# Reading an antibody interface with an mRNA interferase

The starting design is an antibody Fv set against an mRNA interferase, an RNA-cleaving enzyme. All structures and outcomes here are computed predictions, untested by experiment.

Target: MTRGDVYMLDFGIPAGSEPGMRRPVIIIQSDKKNLNSLNTKIVVPLTSNTVNAELKGNVFIPKNESQLPKNSVALVHQIIVVDKSRLEEKVGKVSKHILLQIEQEIDYVLKE

Starting design: VH: EVQLVESGGGLVQPGGSLRLSCAASGFFFGWFAMSWVRQAPGKGLEWVSVIEDDGSTNYADSVKGRFTISRHNSKNTLYLQMNSLRAEDTAVYYCARGNPHFDVWGQGTTVTVSS VL: DIVMTQSPSFLSASVGDRVTITCRASQGFEYSLAWYQQKPGKAPKLLIYAADSLESGVPSRFSGSGSGTEFTLTISSLQPEDFATYYCQQYSDNETVTFGQGTKLEIK

Here is the predicted structure of the unmutated complex.
Amino acid sequence: MTRGDVYMLDFGIPAGSEPGMRRPVIIIQSDKKNLNSLNTKIVVPLTSNTVNAELKGNVFIPKNESQLPKNSVALVHQIIVVDKSRLEEKVGKVSKHILLQIEQEIDYVLKE
Amino acid sequence: EVQLVESGGGLVQPGGSLRLSCAASGFFFGWFAMSWVRQAPGKGLEWVSVIEDDGSTNYADSVKGRFTISRHNSKNTLYLQMNSLRAEDTAVYYCARGNPHFDVWGQGTTVTVSS
Amino acid sequence: DIVMTQSPSFLSASVGDRVTITCRASQGFEYSLAWYQQKPGKAPKLLIYAADSLESGVPSRFSGSGSGTEFTLTISSLQPEDFATYYCQQYSDNETVTFGQGTKLEIK
């Protein structure tokens, strides 16, 4: 598992507006040795619903910028940690350009 | 262990037909678009056709109307039905995962169209 | 359709050389370009996607750059196993995928 990999994750029944059901997630955790050896991974969920793609806190992922079969939106404001055993099948990998946009959007979501 | 294995190639006369198969293993087949890419002897790569996860298809102009791509997701199998074959269809046919770029390839199956 | 033209068509180089292969497009696009390596009798192998994103398992001596109409593949220190034919592929149009004609990299 490396930074930028996309895995399937089963979120289960949604709690309120949180993501639910089985969704792709992007691993955004650094590949640095001490971080990559952890049993947890920091991830960002994806949706194929592109209606809000341009809103701040979201990153549009054209399939041309990834190994994903569909256009997607990264929901950066829903960043979460999961145990790596919950990550099911690898289903893609995003480009360096998308990772940079996600990094910028993390700053937007977390910094004043 | 992600693998694509093509079969069904052979020698066929002009005007004939062949059906190529591609067996996929080691990944969630139904998630991915699947493509056929061919390479004539001594020539470069030519995209032939794609089928998306939802079953929608597209074809290169050179094969449109003669070739039909299909998939059977529960069997992890991609197909290419080739009809009205011509000498210029002679090539190695690769099964490839993805659209629009191809991150996994099979080893290819050879189709020879000759009298 | 976007026509992709690779240069050079043939390249002769020695182990340890820095090698650059160029792909030029008839119409500009941002990042929708891939590079493939193909050895004789083998299937192509994806090296780079999205112009500069390295495929998993590809050695770091391979790099891609460019945008618009000019894209480059660079091998920083050529190894014996890098002698092969290289193809670029554009995919900026939803309906068309086109490959360059190829660059054969030979040992000097």

HC and LC mark the antibody's heavy and light chains, each numbered sequentially; residues without a prefix are the target's.

HC Trp31 and HC Phe32, in CDR-H1, rest on Val91, while CDR-H3 meets Gln67. LC Tyr49, a framework residue, joins CDR-L2 along Val94 to His97, and LC Tyr91, in CDR-L3, holds Asn64. Each step is compared with the baseline, the best design so far.

## Step 1: HC N99S

With HC N99S, is binding tightened or loosened?

Prediction: Tightened, by the look of it. Both side chains only graze Lys63 from CDR-H3, so any benefit is probably indirect. Elsewhere, HC Trp31 gains contact with Met8. The change is kept.

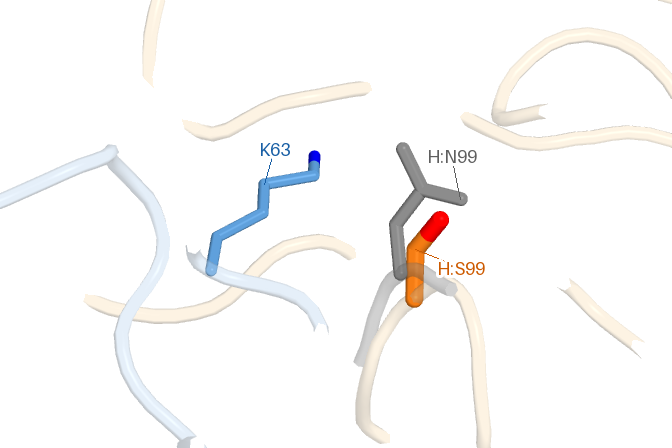
HC N99S near Lys63, with the old side chain gray, the new one orange and target residues blue. In every panel, a dashed line is a polar contact in that particular model; a bond that most other predictions lack is treated as absent in the text.

## Step 2: HC F28T, HC E52S, LC Y49F

Does this variant hold the target more tightly?

Prediction: Seemingly yes. HC Phe28 has no stable contact in the baseline, whereas the small, polar HC Thr28 hydrogen-bonds to Glu89 through backbone and side chain. LC Phe49 gives up a hydrogen bond to the Val94 backbone and packs along Lys93, Val94 and Ser95. These gains may outweigh the salt bridge lost between HC Glu52 and Lys63. All three changes carry forward.

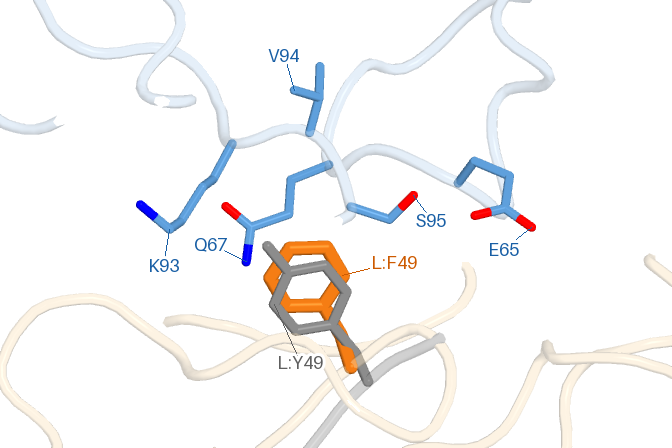
LC Y49F beside Lys93, Val94 and Ser95.

## Step 3: HC F27I, LC Y31W, LC S56Y

Are these changes likely to strengthen binding?

Prediction: No, they probably weaken it greatly. LC Trp31 keeps His97 and adds Glu65, but LC Tyr56 forfeits serine's hydrogen bond to Lys90, and LC Tyr91 loses its backbone bond to Asn64. HC 27 stays peripheral. Extra bulk seems a poor trade for those bonds.

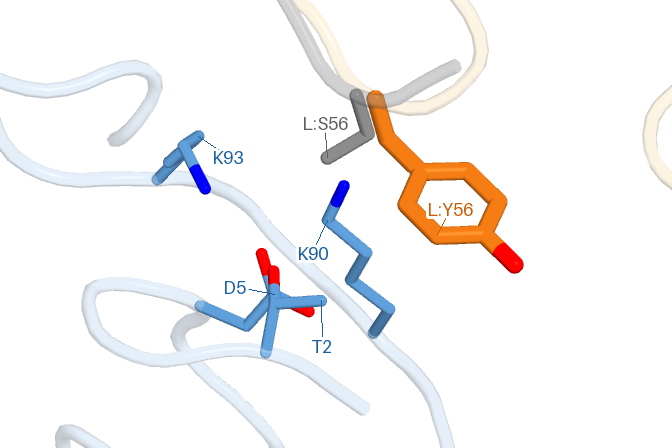
LC S56Y near Thr2, Asp5 and Lys90.

## Step 4: HC F32H

With HC F32H, is binding tightened or loosened?

Prediction: Seemingly neither. Histidine packs on Val91 as phenylalanine does, suggesting that a more polar flat ring can serve. The baseline keeps phenylalanine.

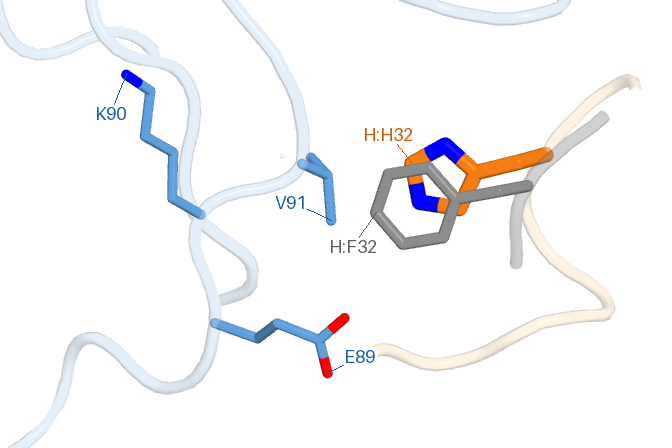
HC F32H beside Val91.

## Step 5: HC W31F, HC H101Q, HC D103N

Does this variant grip more tightly?

Prediction: Seemingly yes. HC Phe31 retains Val91 but swaps tryptophan's Met8, Arg22 and Glu89 for Leu68 and Pro69, a nonpolar patch that plausibly suits its ring. In CDR-H3, HC Gln101 trades packing on Gln67 for a hydrogen bond to the Asn64 backbone, and HC 103 remains marginal. LC Phe49 gains Gln67, while LC Asp52 loses its bond to His97. The three changes enter the baseline together.

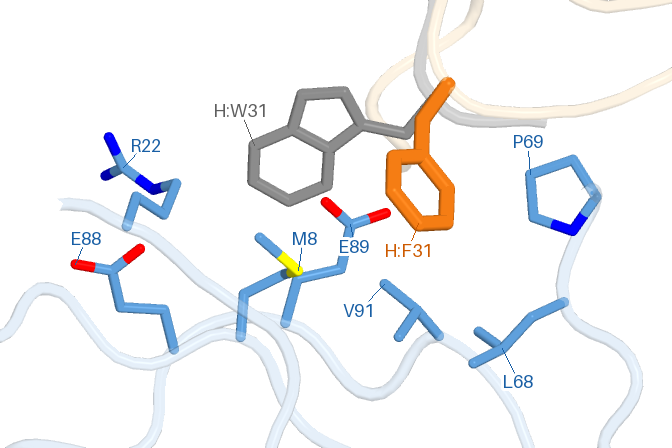
HC W31F among Met8, Arg22, Leu68, Pro69 and Val91.

## Step 6: HC Q101N, LC Y31T, LC F49Y

Is this combination likely to strengthen binding?

Prediction: No, it probably weakens it sharply. HC Asn101, a carbon shorter than glutamine, misses the Asn64 backbone, and LC Thr31 abandons the ring's packing on His97. New bonds from LC Tyr49 to the Lys93 and Val94 backbone apparently cannot compensate.

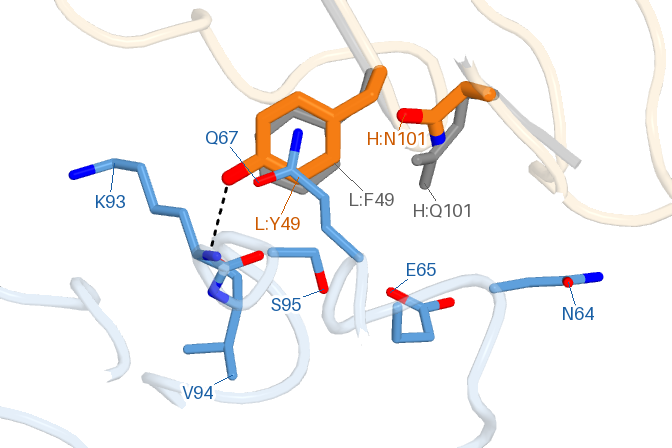
LC F49Y and HC Q101N near Asn64, Gln67, Lys93 and Val94.

## Step 7: LC Y31N, LC F49Y, LC S53D

With these changes, is binding tightened or loosened?

Prediction: Much loosened, by the look of it. LC Asp53 preserves serine's contacts and also packs on Lys96. However, LC Asn31 loses His97, and LC Tyr49 bonds to the Lys93 backbone while leaving Val94 and Ser95. Lost ring packing is a plausible cause.

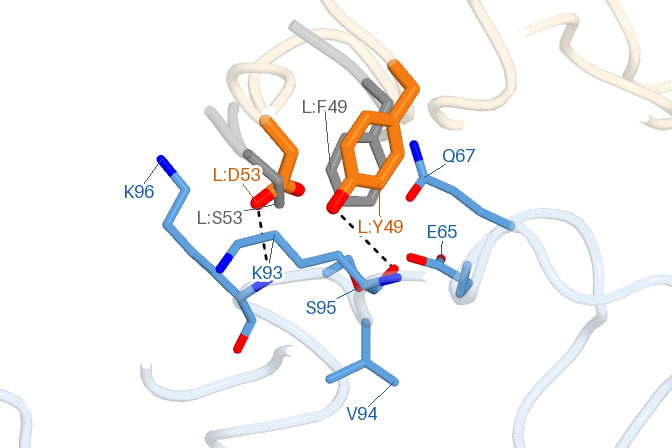
LC F49Y and LC S53D along Lys93 to Lys96.

## Step 8: HC F31Y, HC P100K, LC Y91K

Does this variant hold on more tightly?

Prediction: Seemingly not; its grip loosens drastically, and no reliable pose emerges. In the baseline, HC Pro100 and LC Tyr91 both pack on Asn64, a job flexible, charged lysines may do poorly. HC Tyr31 also adds a hydroxyl to a ring facing nonpolar residues. The culprit is uncertain.

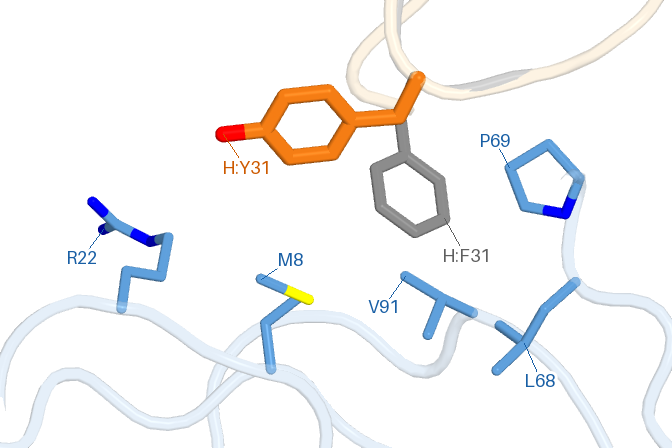
HC F31Y, laid onto the baseline pose, near Leu68, Pro69 and Val91.

## Step 9: HC F27L, HC F32R, LC E55S

Are these changes likely to strengthen binding?

Prediction: No, they probably weaken it severely. The variant cannot be placed with confidence, so only the old contacts offer clues. HC 27 contributes little directly, but arginine puts a charge in place of the ring on Val91, and serine may be too short to inherit LC Glu55's hydrogen bond to Gln67.

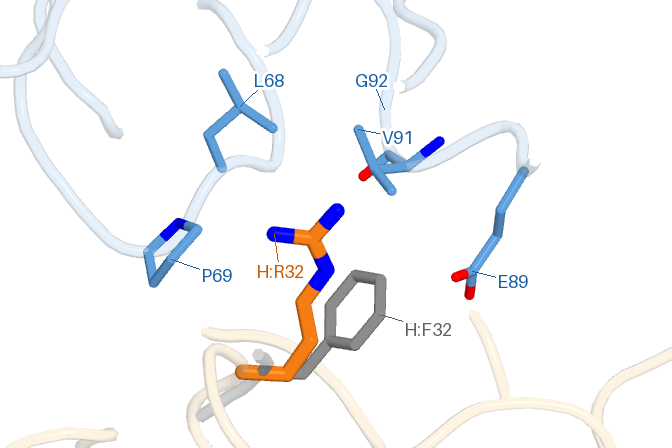
HC F32R, laid onto the baseline pose, near Glu89 and Val91.

## Step 10: HC F27L, HC T28L, LC L54F

With this set, is binding tightened or loosened?

Prediction: Loosened, by the look of it. HC 27 and LC 54 only skim the target before and after. HC Leu28 replaces threonine's hydrogen bonding to Glu89 with packing, probably a poorer match for a carboxylate, though new bonds form elsewhere to Gln67 and Asn64.

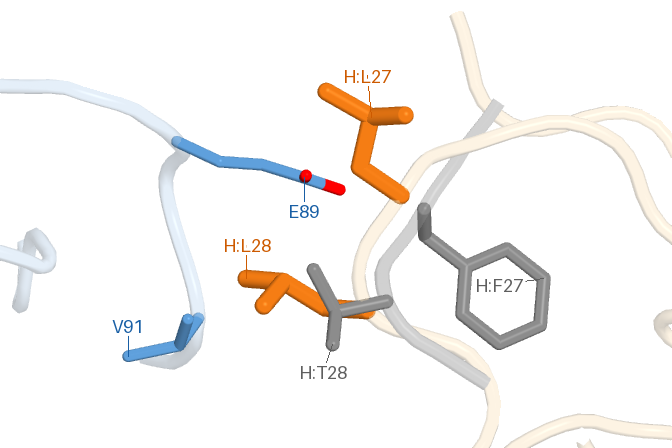
HC T28L and HC F27L near Glu89.

## Step 11: HC T28N, LC F49S, LC D52W

Does this variant bind more tightly?

Prediction: Seemingly not; its grip is far weaker, with no dependable pose. Serine removes the broad ring at LC 49, tryptophan may crowd LC 52's backbone bond to Lys96, and asparagine may not reproduce HC Thr28's hold on Glu89. Any of these could contribute.

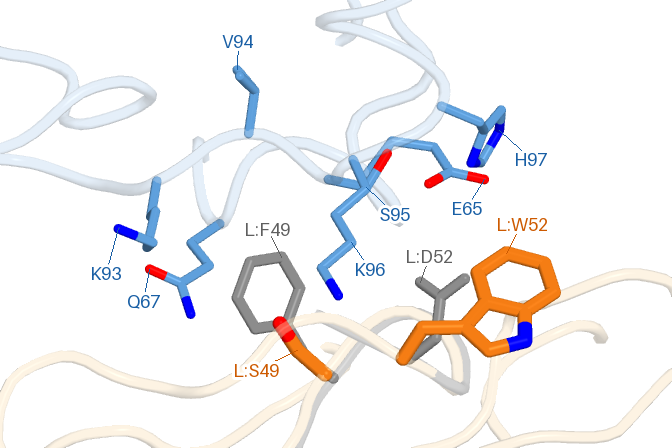
LC F49S and LC D52W, laid onto the baseline pose, along Lys93 to His97.

## Step 12: HC T28V, HC F32Y, LC N94K

Is this trio likely to strengthen binding?

Prediction: No, it probably weakens it. HC Val28 has threonine's shape without its hydroxyl and loses the bonding to Glu89. HC Tyr32 exchanges packing on Val91 for a bond to its backbone, and LC Lys94 finds no lasting partner. HC Pro100 and HC Gln101 also release Asn64, so the damage looks distributed.

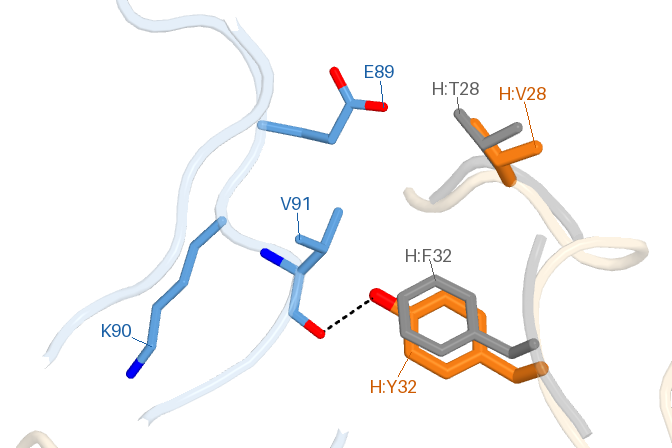
HC F32Y and HC T28V near Glu89 and Val91.

## Step 13: LC F49V, LC A50H, LC S56Y

With these changes, is binding tightened or loosened?

Prediction: Greatly loosened, by the look of it. LC Val49 retains only Gln67, and LC Tyr56 drops serine's bonds to Asp5 and Lys90. LC His50 adds packing on Glu65 and Ser95 and a bond to the Lys93 backbone, but HC Phe31 leaves Leu68 and Pro69, suggesting that the disturbance spreads across the interface.

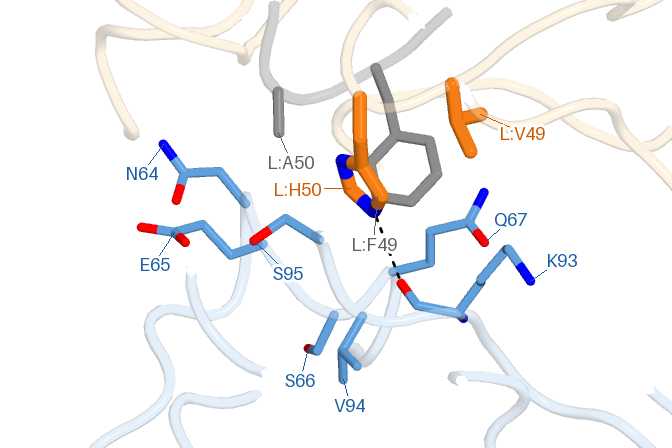
LC A50H and LC F49V near Glu65, Gln67, Lys93 and Ser95.

## Step 14: HC F27S, HC F32Y, LC D52L

Does this variant hold the target more tightly?

Prediction: Seemingly not; its grip loosens a great deal. HC Ser27 gains a hydrogen bond to Glu89, and HC Tyr32 adds one to the Val91 backbone. Yet backbone-mediated bonds vanish between LC 52 and Lys96, HC Thr28 and Glu89, and HC Gln101 and Asn64. The new bonds appear not to repay those lost.

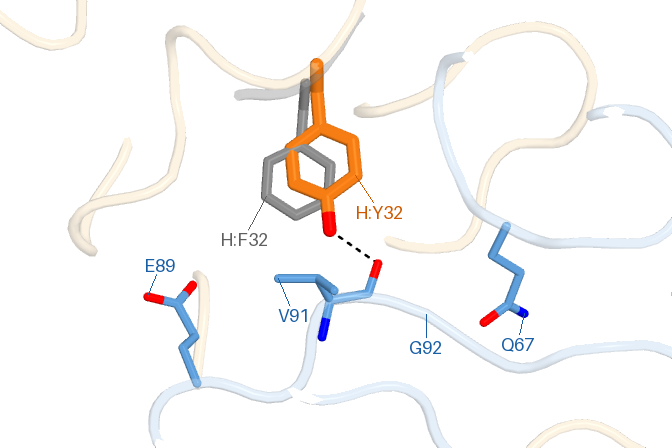
HC F32Y near Glu89 and Val91.

## Step 15: LC F49Y

Is LC F49Y likely to strengthen binding?

Prediction: No, it probably weakens it. Tyrosine bonds to the Lys93 and Val94 backbone and still packs along Lys93 to Ser95, but loses Gln67. This isolates the added hydroxyl, which may cost more to strip of water and accommodate than its bonds return.

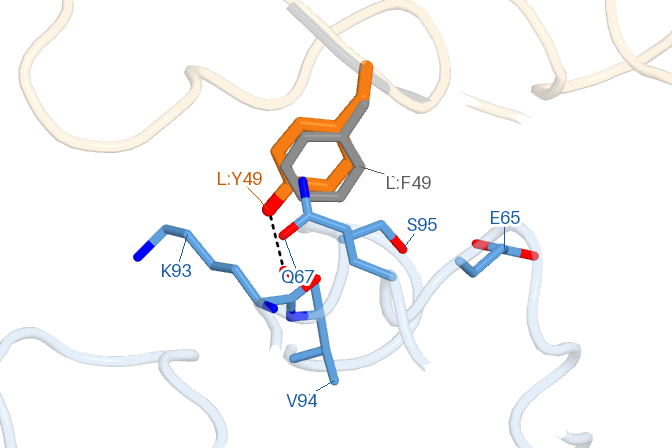
LC F49Y beside Gln67, Lys93, Val94 and Ser95.

## Step 16: HC F31I, HC F32N, LC D52S

With this combination, is binding tightened or loosened?

Prediction: Much loosened, by the look of it. LC Ser52 keeps the backbone bond to Lys96, but HC Ile31 only brushes Pro69 and Val91, and HC Asn32 loses Val91. HC Asp53's salt bridge to Lys70 also goes. Removing both CDR-H1 rings is the likeliest cause.

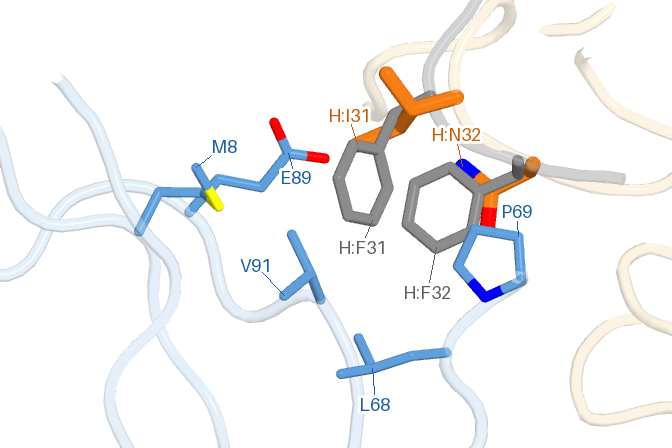
HC F31I and HC F32N near Leu68, Pro69 and Val91.

## What this target wants

The best design comes from step 5 and carries HC F28T, W31F, E52S, N99S, H101Q and D103N, plus LC Y49F. Its interface is modelled with confidence, and it is predicted to bind far better than the start.

Final design: VH: EVQLVESGGGLVQPGGSLRLSCAASGFTFGFFAMSWVRQAPGKGLEWVSVISDDGSTNYADSVKGRFTISRHNSKNTLYLQMNSLRAEDTAVYYCARGSPQFNVWGQGTTVTVSS VL: DIVMTQSPSFLSASVGDRVTITCRASQGFEYSLAWYQQKPGKAPKLLIFAADSLESGVPSRFSGSGSGTEFTLTISSLQPEDFATYYCQQYSDNETVTFGQGTKLEIK

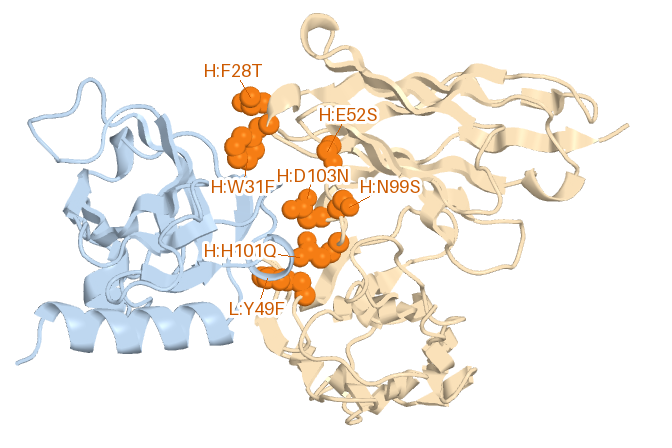
The final complex, with the target pale blue, the binder pale orange and side chains that differ from the start as orange spheres.

The predictions favor rings on the main packing sites: phenylalanine at HC 31 on Leu68, Pro69 and Val91; phenylalanine or histidine at HC 32 on Val91; phenylalanine at LC 49 across Gln67 and Lys93 to Ser95; and tyrosines at LC 31 on His97 and LC 91 on Asn64.

Around these, they favor polar side chains of suitable length: HC Thr28 for Glu89, HC Gln101 for the Asn64 backbone, HC Asp53 for Lys70, LC Glu55 for Gln67, and LC Ser56 for Asp5 and Lys90. LC Asp52 and LC Ser53 complete the hold at Lys96.

They disfavor tyrosine at LC 49, even with its added hydrogen bonds. Less certainly, since these changes come in groups, they argue against replacing the rings with small or charged residues, making HC 28 nonpolar, or putting bulky side chains at LC 52 or LC 56.